# Editing a minibinder against a type-4 uracil-DNA glycosylase

The target was the type-4 uracil-DNA glycosylase from Blastocatellia.

Target sequence: MRDIGVGNLPSPSTSSSSDRTIQSTTTSPISKAPSGPPNKSEPPRPSANQNALFSAISDAAGQADISLEAIRTDIGDCTRCKLSECRTNIVFGEGNPNAELMFVGEGPGADEDRTGRPFVGRAGQLLDRMIEAMKLKREDVYIANVVKCRPPGNRTPERDETATCEPFLFRQIALIKPSVIVTLGLPAFQCLLKTNESMSRSRGVWREWNGIKVMPTFHPAYLLRSPDKKRETWEDLMKVMEALNISV

Starting binder: MAIRFSREERRGLSTPFALMLYFLYGPDEEYTEEEEEEDLEEAAYYAENEEDRRRFLRMLRRLRQ

Here is the predicted structure of the unmutated complex.
Amino acid sequence: MRDIGVGNLPSPSTSSSSDRTIQSTTTSPISKAPSGPPNKSEPPRPSANQNALFSAISDAAGQADISLEAIRTDIGDCTRCKLSECRTNIVFGEGNPNAELMFVGEGPGADEDRTGRPFVGRAGQLLDRMIEAMKLKREDVYIANVVKCRPPGNRTPERDETATCEPFLFRQIALIKPSVIVTLGLPAFQCLLKTNESMSRSRGVWREWNGIKVMPTFHPAYLLRSPDKKRETWEDLMKVMEALNISV
Amino acid sequence: MAIRFSREERRGLSTPFALMLYFLYGPDEEYTEEEEEEDLEEAAYYAENEEDRRRFLRMLRRLRQ
Repeated sequence: MRDIGVGNLPSPSTSSSSDRTIQSTTTSPISKAPSGPPNKSEPPRPSANQNALFSAISDAAGQADISLEAIRTDIGDCTRCKLSECRTNIVFGEGNPNAELMFVGEGPGADEDRTGRPFVGRAGQLLDRMIEAMKLKREDVYIANVVKCRPPGNRTPERDETATCEPFLFRQIALIKPSVIVTLGLPAFQCLLKTNESMSRSRGVWREWNGIKVMPTFHPAYLLRSPDKKRETWEDLMKVMEALNISV
Repeated sequence: MAIRFSREERRGLSTPFALMLYFLYGPDEEYTEEEEEEDLEEAAYYAENEEDRRRFLRMLRRLRQ
């Protein structure tokens, strides 16, 4: 369920100002065919509700969430969804609270669950190499996932699980206010943008989410076993560097 | 077959071009057998296409035998 019981939002912010922003930020300026409000083969859901939620959170975050630590405290030893039953550690996210660049994955794997840190296994080590190739350090960026608990058996998180957890990601984004988000792997992109687009159609193409530029690219776990795809990912990251005014 | 960088070369990779080359062509990480299994599971999960996914699943089956 994408409707979010967000009792953890810091105040009744969901009612404020969201109307105007939503329409301009949701999508490409498409028009008829793909935008047709979902009345064709029914993408289950227009994404407007999520944009409205983010806008309300974003407006309120400057007033309610004073720090990433406050958001983490609100999460607590979370039991809001089924993923809490088998996780070892909550993987909140880490990095620069004022980062211009965020990386967003789907959720923790085994090494992340064990350590409580995002992207620290072998895929995370390759992500570190990607960041260094961009002339950045890991501590310059912020790294987070859509869900913060490891799914048992590394299964795909269920929709109710992502809907329950993603408001914390939205609060992190609203607080950090990055210029660019890079989504790592198709599931993170589809969750954030509420889309069913394929990777071949979306990878390397700028998208916009609530006024923030989004670059979807391959997940580093795939790159470890398909190094021929590293060139395509590098092309994507060069576009990100350009948007951040980092010379390539 | 893969380009390898020594520890000293990695420490000396301060130029932007060298860091790019390290990302594109740097050595594969060393694996234990358990780590290789986990990596293959994740690679299959995030595979761009069915051909790669099936390839990784075949490799995983071989590893488990």

All structures and changes in binding described here were predicted, not measured.

## Round 1: Y22→F + E42→K

In the starting binder, the first template, Y22 in helix 2 lay against target R129 and shared a backbone hydrogen bond with it, while E42 in helix 3 touched target A221. Computed binding stayed about level, and the template was kept.

F22 preserved the R129 contacts, suggesting that the hydroxyl was dispensable. K42 only grazed the target. Elsewhere, binder E38 gained bonds to target R150 and N154 as binder E36 lost its salt bridge to target R225, perhaps an even trade.

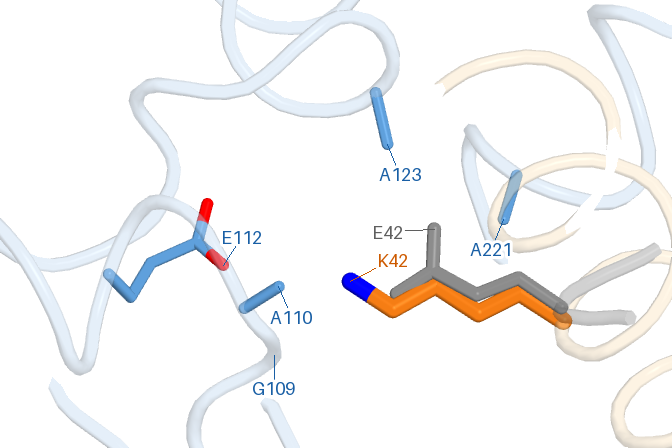
E42→K near target G109, A110, E112 and A221, with the old side chain gray, the new one orange and target residues blue. These views use one predicted model apiece and draw its polar contacts as dashes; the text goes by what most predictions agree on, which may be fewer bonds.

## Round 2: E42→Y + A43→E

These helix 3 neighbors rested on target A221 and R225, respectively. Editing both was predicted to weaken binding greatly, and the pair was dropped.

The binder could no longer be placed reliably, so there were no new contacts to interpret. Either larger side chain may have crowded the helix against the target.

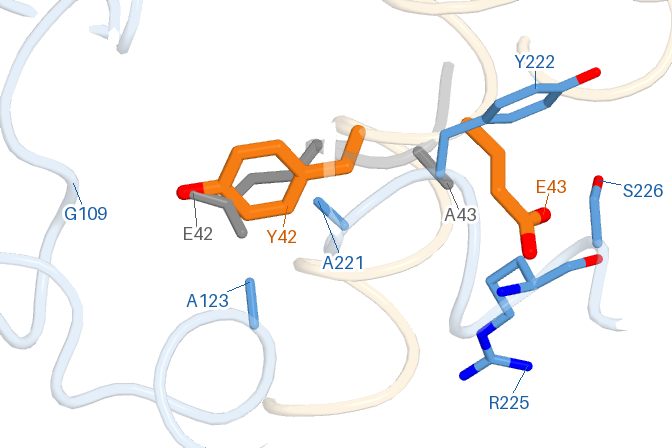
E42→Y + A43→E, overlaid on the template's pose, with target A221, Y222 and R225.

## Round 3: Y31→E

The binder's loop residue Y31 leaned against target R122 and R225. With glutamate there, computed binding went up, and this variant became the template.

E31 stayed against R122 and formed salt bridges with both arginines, so a carboxylate probably suited this positive patch better than a neutral ring. Binder D28 also gained contact with target L224 and a salt bridge to K230, although binder E36 lost its bridge to target R225.

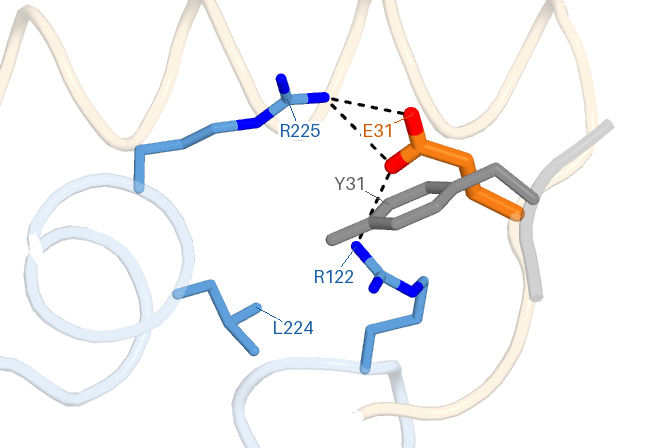
Y31→E with target R122, L224 and R225.

## Round 4: F23→Y + A47→L

Binder F23, in helix 2, nestled among target L126, M130, K230 and W234, while A47, in the loop after helix 3, touched target Y222. The modelled interface deteriorated severely, and neither edit was kept.

No dependable pose emerged. A hydroxyl could be costly in the largely nonpolar pocket around F23, or leucine could be too large beside target Y222; the pair did not separate these possibilities.

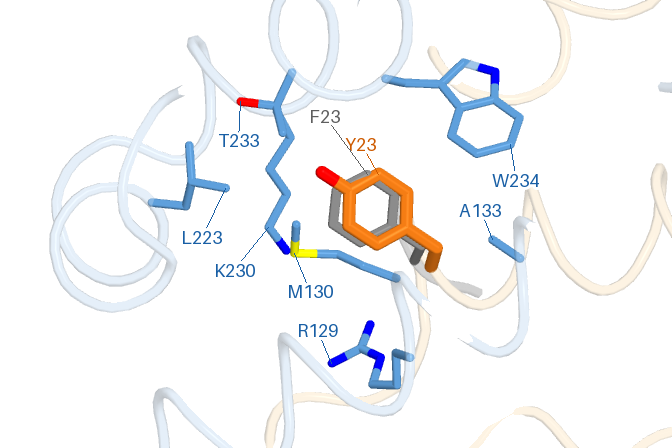
F23→Y among target R129, M130, K230 and W234.

## Round 5: Y25→E + E42→D

Binder Y25, in helix 2, hydrogen-bonded to target R231, and binder E42 sat against target A221. Computed binding went down, so the template stood.

E25 merely brushed target K230 without pairing with R231, and D42 hardly reached A221. Binder G26 and D28 also lost their bonds to target R129. Shortening either side chain may have loosened the fit, and an acid near a basic residue evidently did not guarantee a salt bridge.

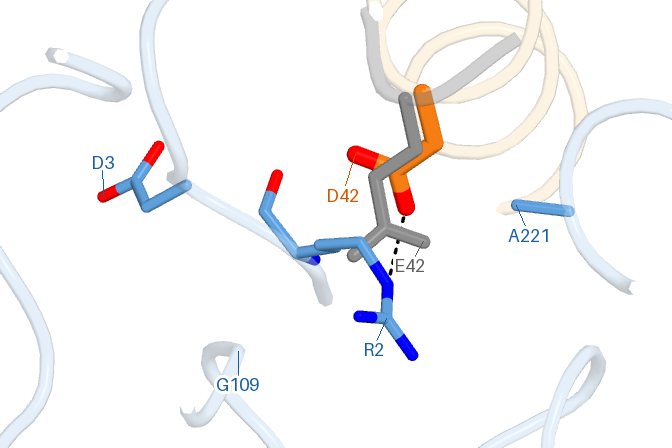
E42→D with target G109 and A221.

## Round 6: F23→V + E30→D

Binder F23 filled the pocket lined by target L126, M130 and W234, whereas E30, in the following loop, only skimmed target R122. The pair was predicted to weaken binding sharply and was discarded.

V23 touched target R129 but left the pocket, and D30 made no consistent contact. Along helix 2, binder P16 and L19 came away from target K135 and E132. Losing the ring seemed the likelier cause, since valine is too short to anchor the helix as deeply.

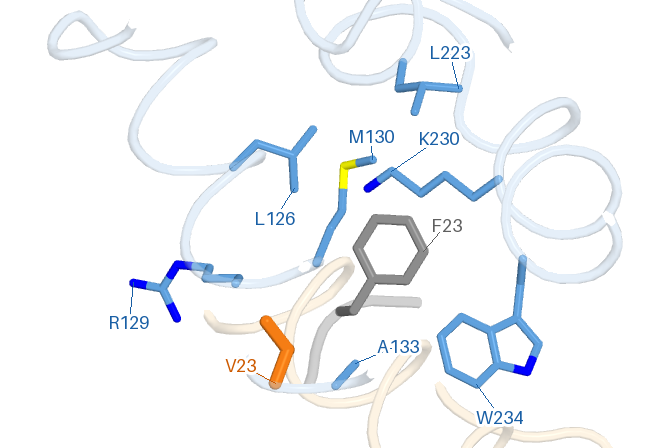
F23→V with target L126, R129, M130 and W234.

## Round 7: E41→R + A47→I + E48→A

Binder E41, in helix 3, lightly touched target N154. In the next loop, A47 and E48 both met target Y222, and E48 also contacted target F218 and salt-bridged to K229. Computed binding fell steeply, leaving the template unchanged.

The variant's placement was too uncertain to interpret. Alanine could not have kept the K229 bridge, a plausible cost, but the charge reversal at 41 or the bulk at 47 may also have mattered.

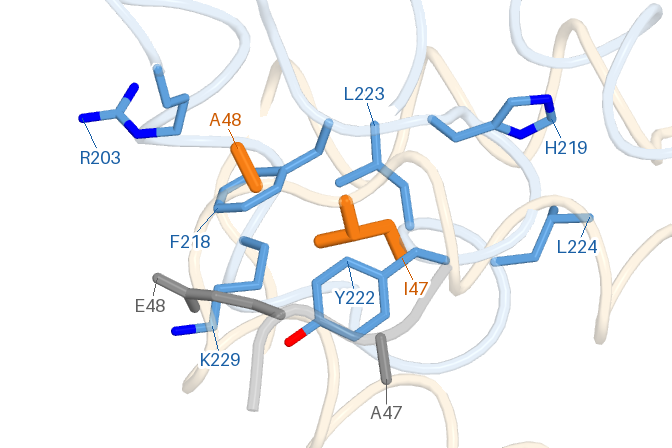
E48→A + A47→I, superimposed on the template's pose, with target F218, Y222 and K229.

## Round 8: A47→S

The methyl group of binder A47 lay against target Y222. Serine left predicted binding essentially unchanged and was not adopted.

S47 held the same contact, and binder E38 added a hydrogen bond to the backbone of target A110. This loop position apparently tolerated some polarity in a small side chain.

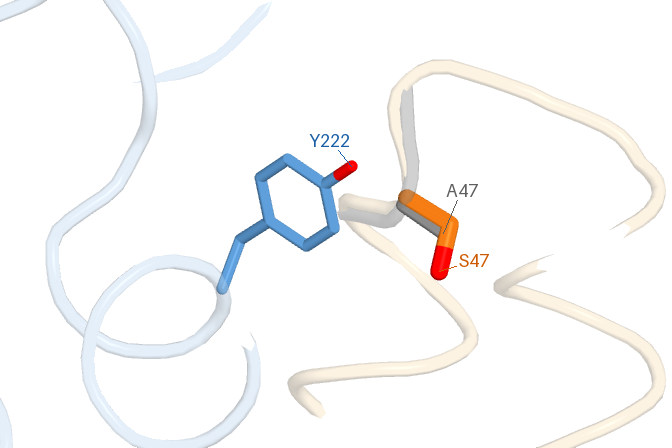
A47→S beside target Y222.

## Round 9: F5→W + M20→V + E48→D

Binder F5, in helix 1, had no lasting contact with the target. M20, in helix 2, touched target W234, and the loop's E48 engaged target F218, Y222 and K229. The modelled interface improved, and all three edits entered the template.

W5 remained off the interface, V20 and D48 kept their predecessors' partners, and binder D28 lost its salt bridge to target K230. These contacts did not explain the gain, and no single edit could be credited.

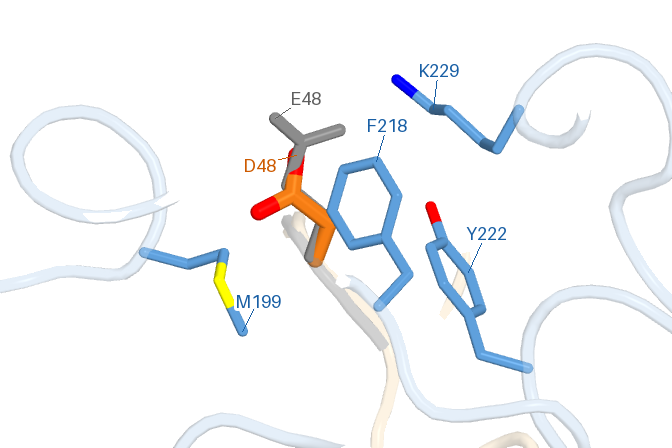
E48→D with target M199, F218, Y222 and K229.

## Round 10: F23→E + P27→D

Binder F23 occupied its nonpolar pocket, and both it and the loop residue P27 made backbone hydrogen bonds with target R129. A large drop in computed binding ruled the pair out.

The binder shifted, leaving E23 in glancing contact with target K230 and D27 without a regular partner. Binder Y22 let go of target R129, and binder E38 ended up near the like-charged target D111. The cost of burying a carboxylate probably disfavored the original pose, though P27→D may have contributed.

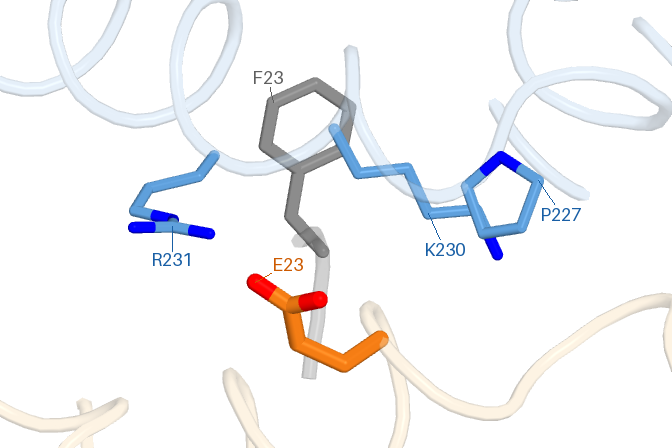
F23→E, with the old binder overlaid on the new pose, near target P227, K230 and R231.

## Round 11: L19→F

In helix 2, binder L19 rested against target E132. The modelled interface neither improved nor deteriorated appreciably, so leucine stayed.

F19 met the same glutamate and nothing new. An acidic neighbor presumably offered the larger ring little extra nonpolar surface to cover.

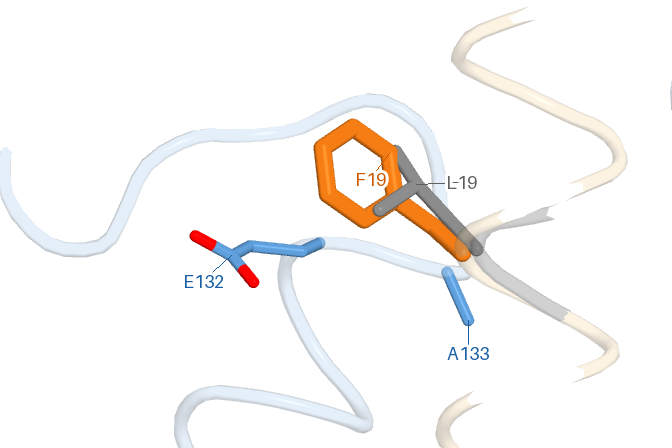
L19→F beside target E132 and A133.

## Round 12: D48→M

The binder's loop residue D48 lay against target F218 and Y222 and paired with K229. This edit alone was predicted to weaken binding drastically, and aspartate was retained.

There was no trustworthy pose to inspect. Since glutamate and aspartate had both been accommodated, the negative charge facing target K229 was probably important, and a hydrophobic chain could not replace it despite the aromatic neighbors.

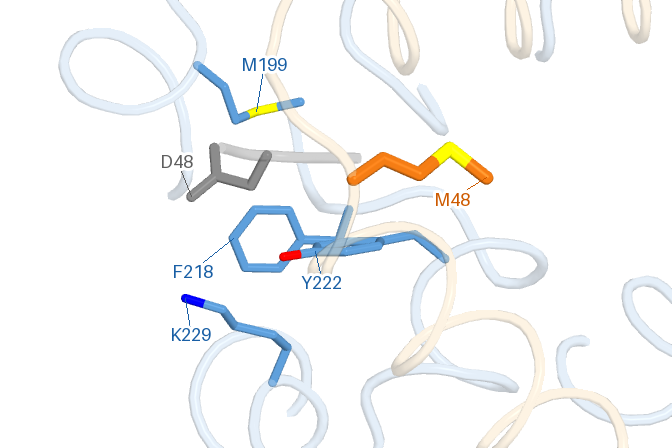
D48→M, overlaid on the template's pose, with target F218, Y222 and K229.

## Round 13: E38→R + E41→I + A43→V

All three sat in binder helix 3. E38 salt-bridged to target R150 and hydrogen-bonded to target N154 and the A110 backbone; E41 also bonded to N154, and A43 touched target R225. Computed binding plunged, and the edits were set aside.

The prediction gave no reliable arrangement. Arginine at 38 would have faced another positive charge, isoleucine lacks a hydrogen-bonding side chain, and valine adds bulk while favoring helices less than alanine. Any of these might have been responsible.

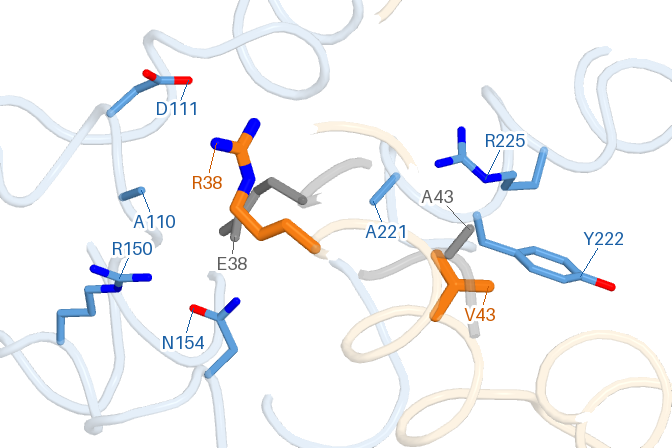
E38→R + A43→V with target A110, R150, N154 and R225.

## Round 14: Y45→K

Binder Y45, in helix 3, hydrogen-bonded to target E106 and T156 and also touched P187. Predicted binding held roughly steady, and the template kept its tyrosine.

K45 formed a salt bridge with target E106 and a hydrogen bond to the N154 backbone. Binder Y46 also bonded to E106 but lost touch with target G185. The new polar contacts seemingly just offset what the ring had provided.

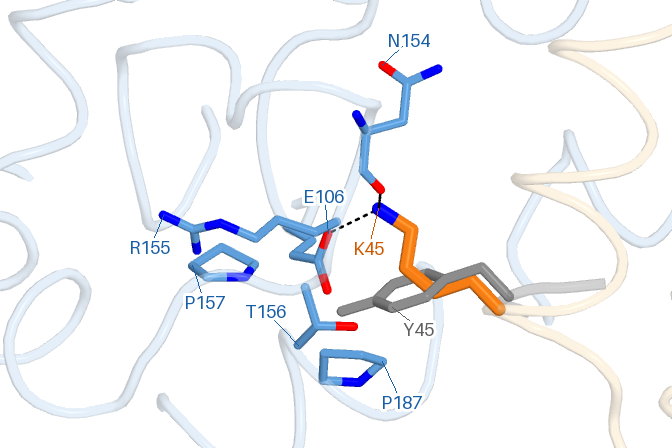
Y45→K with target E106, N154, T156 and P187.

## Round 15: F17→E + L19→F

In binder helix 2, F17 had no persistent target partner, while L19 contacted target E132. Computed binding barely moved, and neither edit was carried forward.

E17 stayed off the interface and F19 again met E132. Because L19→F alone had been neutral, position 17 appeared to matter little to the modelled interface.

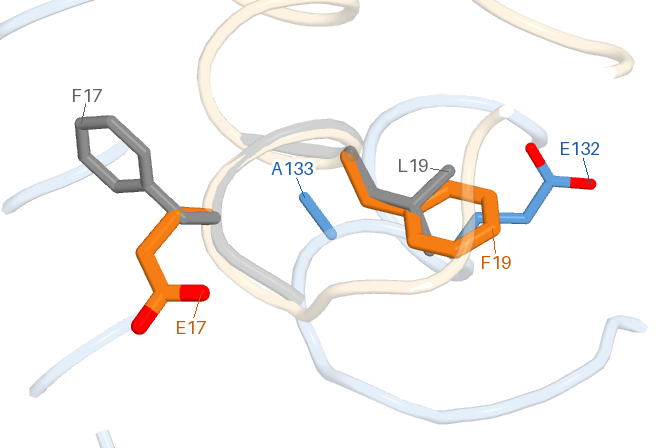
L19→F + F17→E with target E132 and A133.

## Round 16: E42→L + Y45→K

On helix 3, binder E42 touched target A221, and Y45 engaged target E106, T156 and P187. Together the edits were predicted to strengthen binding, and the variant became the template.

L42 reached target N154 as well as A221. Binder K45 and Y46 repeated the polar bonds of round 14, and binder D39 gained a salt bridge to target R225. As Y45→K alone had been neutral, leucine likely made the difference, by itself or together with lysine. It may have fitted more snugly while removing a charge from a partly covered site.

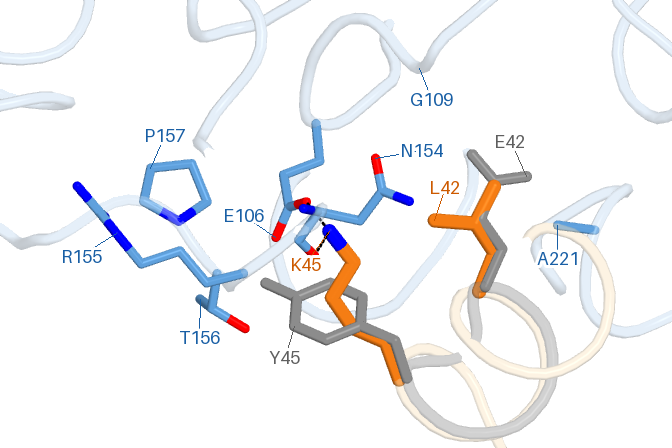
Y45→K + E42→L with target E106, N154, T156 and A221.

## Round 17: A43→W

Binder A43, in helix 3, sat against target R225. With tryptophan, computed binding went down a long way, so alanine remained.

Yet W43 lay against target Y222 and R225 and hydrogen-bonded to S226 and the Y222 backbone, while binder D28 regained its bridge to target K230. The contacts did not account for the loss. Possibly the helix approached too closely here to take anything larger without strain, which would also fit the earlier glutamate and valine variants.

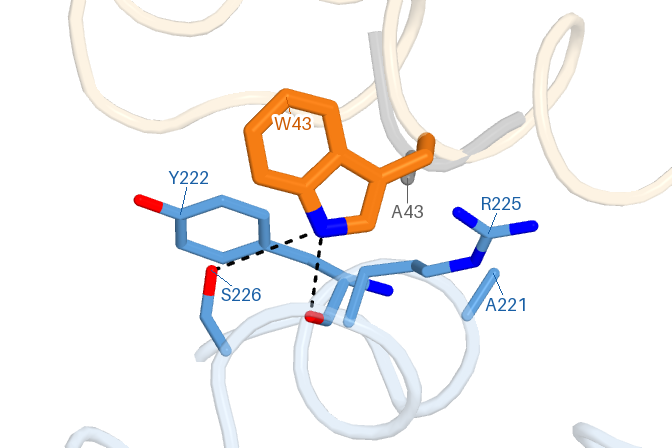
A43→W with target A221, Y222, R225 and S226.

## Round 18: G26→N + E29→S

In the loop after binder helix 2, G26 and E29 made backbone hydrogen bonds with target R129 and R122, respectively. The modelled interface deteriorated, and the edits were not kept.

N26 only brushed target K230, and S29 scarcely met target R122. Binder Y22 and F23 also lost their backbone bonds to target R129. Glycine may have allowed a turn that aligned this stretch with the arginine, although its role was not isolated.

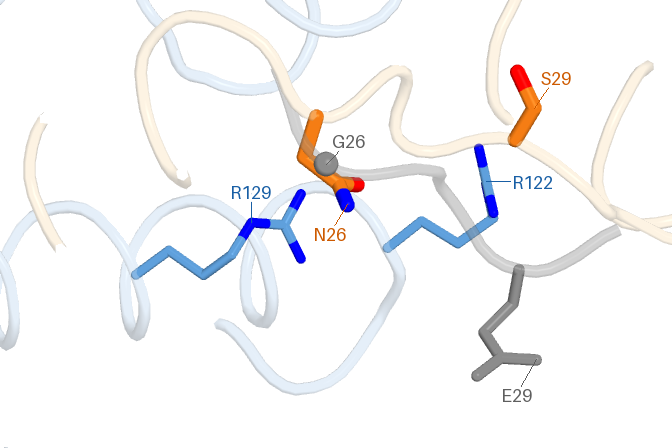
E29→S + G26→N, with the old binder superimposed on the new pose, near target R122 and R129.

## The final design and what the predictions favor

The best design was the template from round 16, carrying F5→W + M20→V + Y31→E + E42→L + Y45→K + E48→D. Its computed binding was far stronger than the starting binder's, and its interface was modelled with confidence.

Final binder: MAIRWSREERRGLSTPFALVLYFLYGPDEEETEEEEEEDLELAAKYADNEEDRRRFLRMLRRLRQ

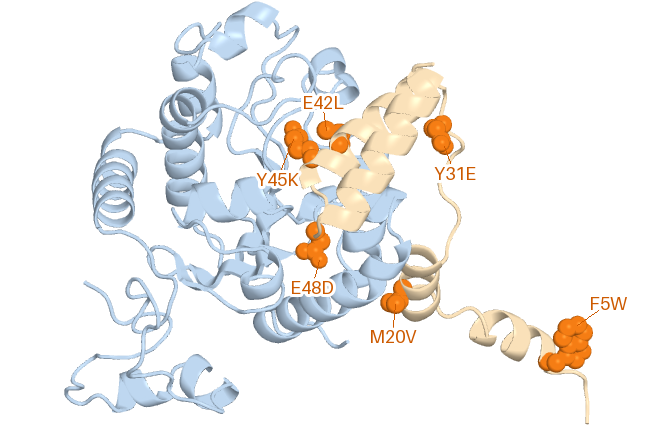
The whole final complex, with the target pale blue, the binder pale orange and side chains that differ from the start as orange spheres.

The predictions favor a nonpolar anchor supported by well-placed charges. The anchor is binder F23, among target L126, M130, L223 and W234, with the backbone of binder Y22, F23, G26 and P27 holding target R129. Acids suit binder positions 31 and 39, facing target R122 and R225, position 38, facing R150, and position 48, facing K229. On helix 3, the favored combination is leucine at 42, alanine at 43 and lysine at 45, which joins binder Y46 in engaging target E106. A small residue fits at 47, while positions 17 and 19 tolerated the edits tried.

The clearest things to avoid, from single edits, are a bulky residue at 43 and a hydrophobic replacement for the acid at 48. Replacing F23, enlarging 47 to leucine or isoleucine, reversing the charge at 38 and disturbing Y25 or G26 also look unfavorable in the predictions, though each was tried only alongside other edits.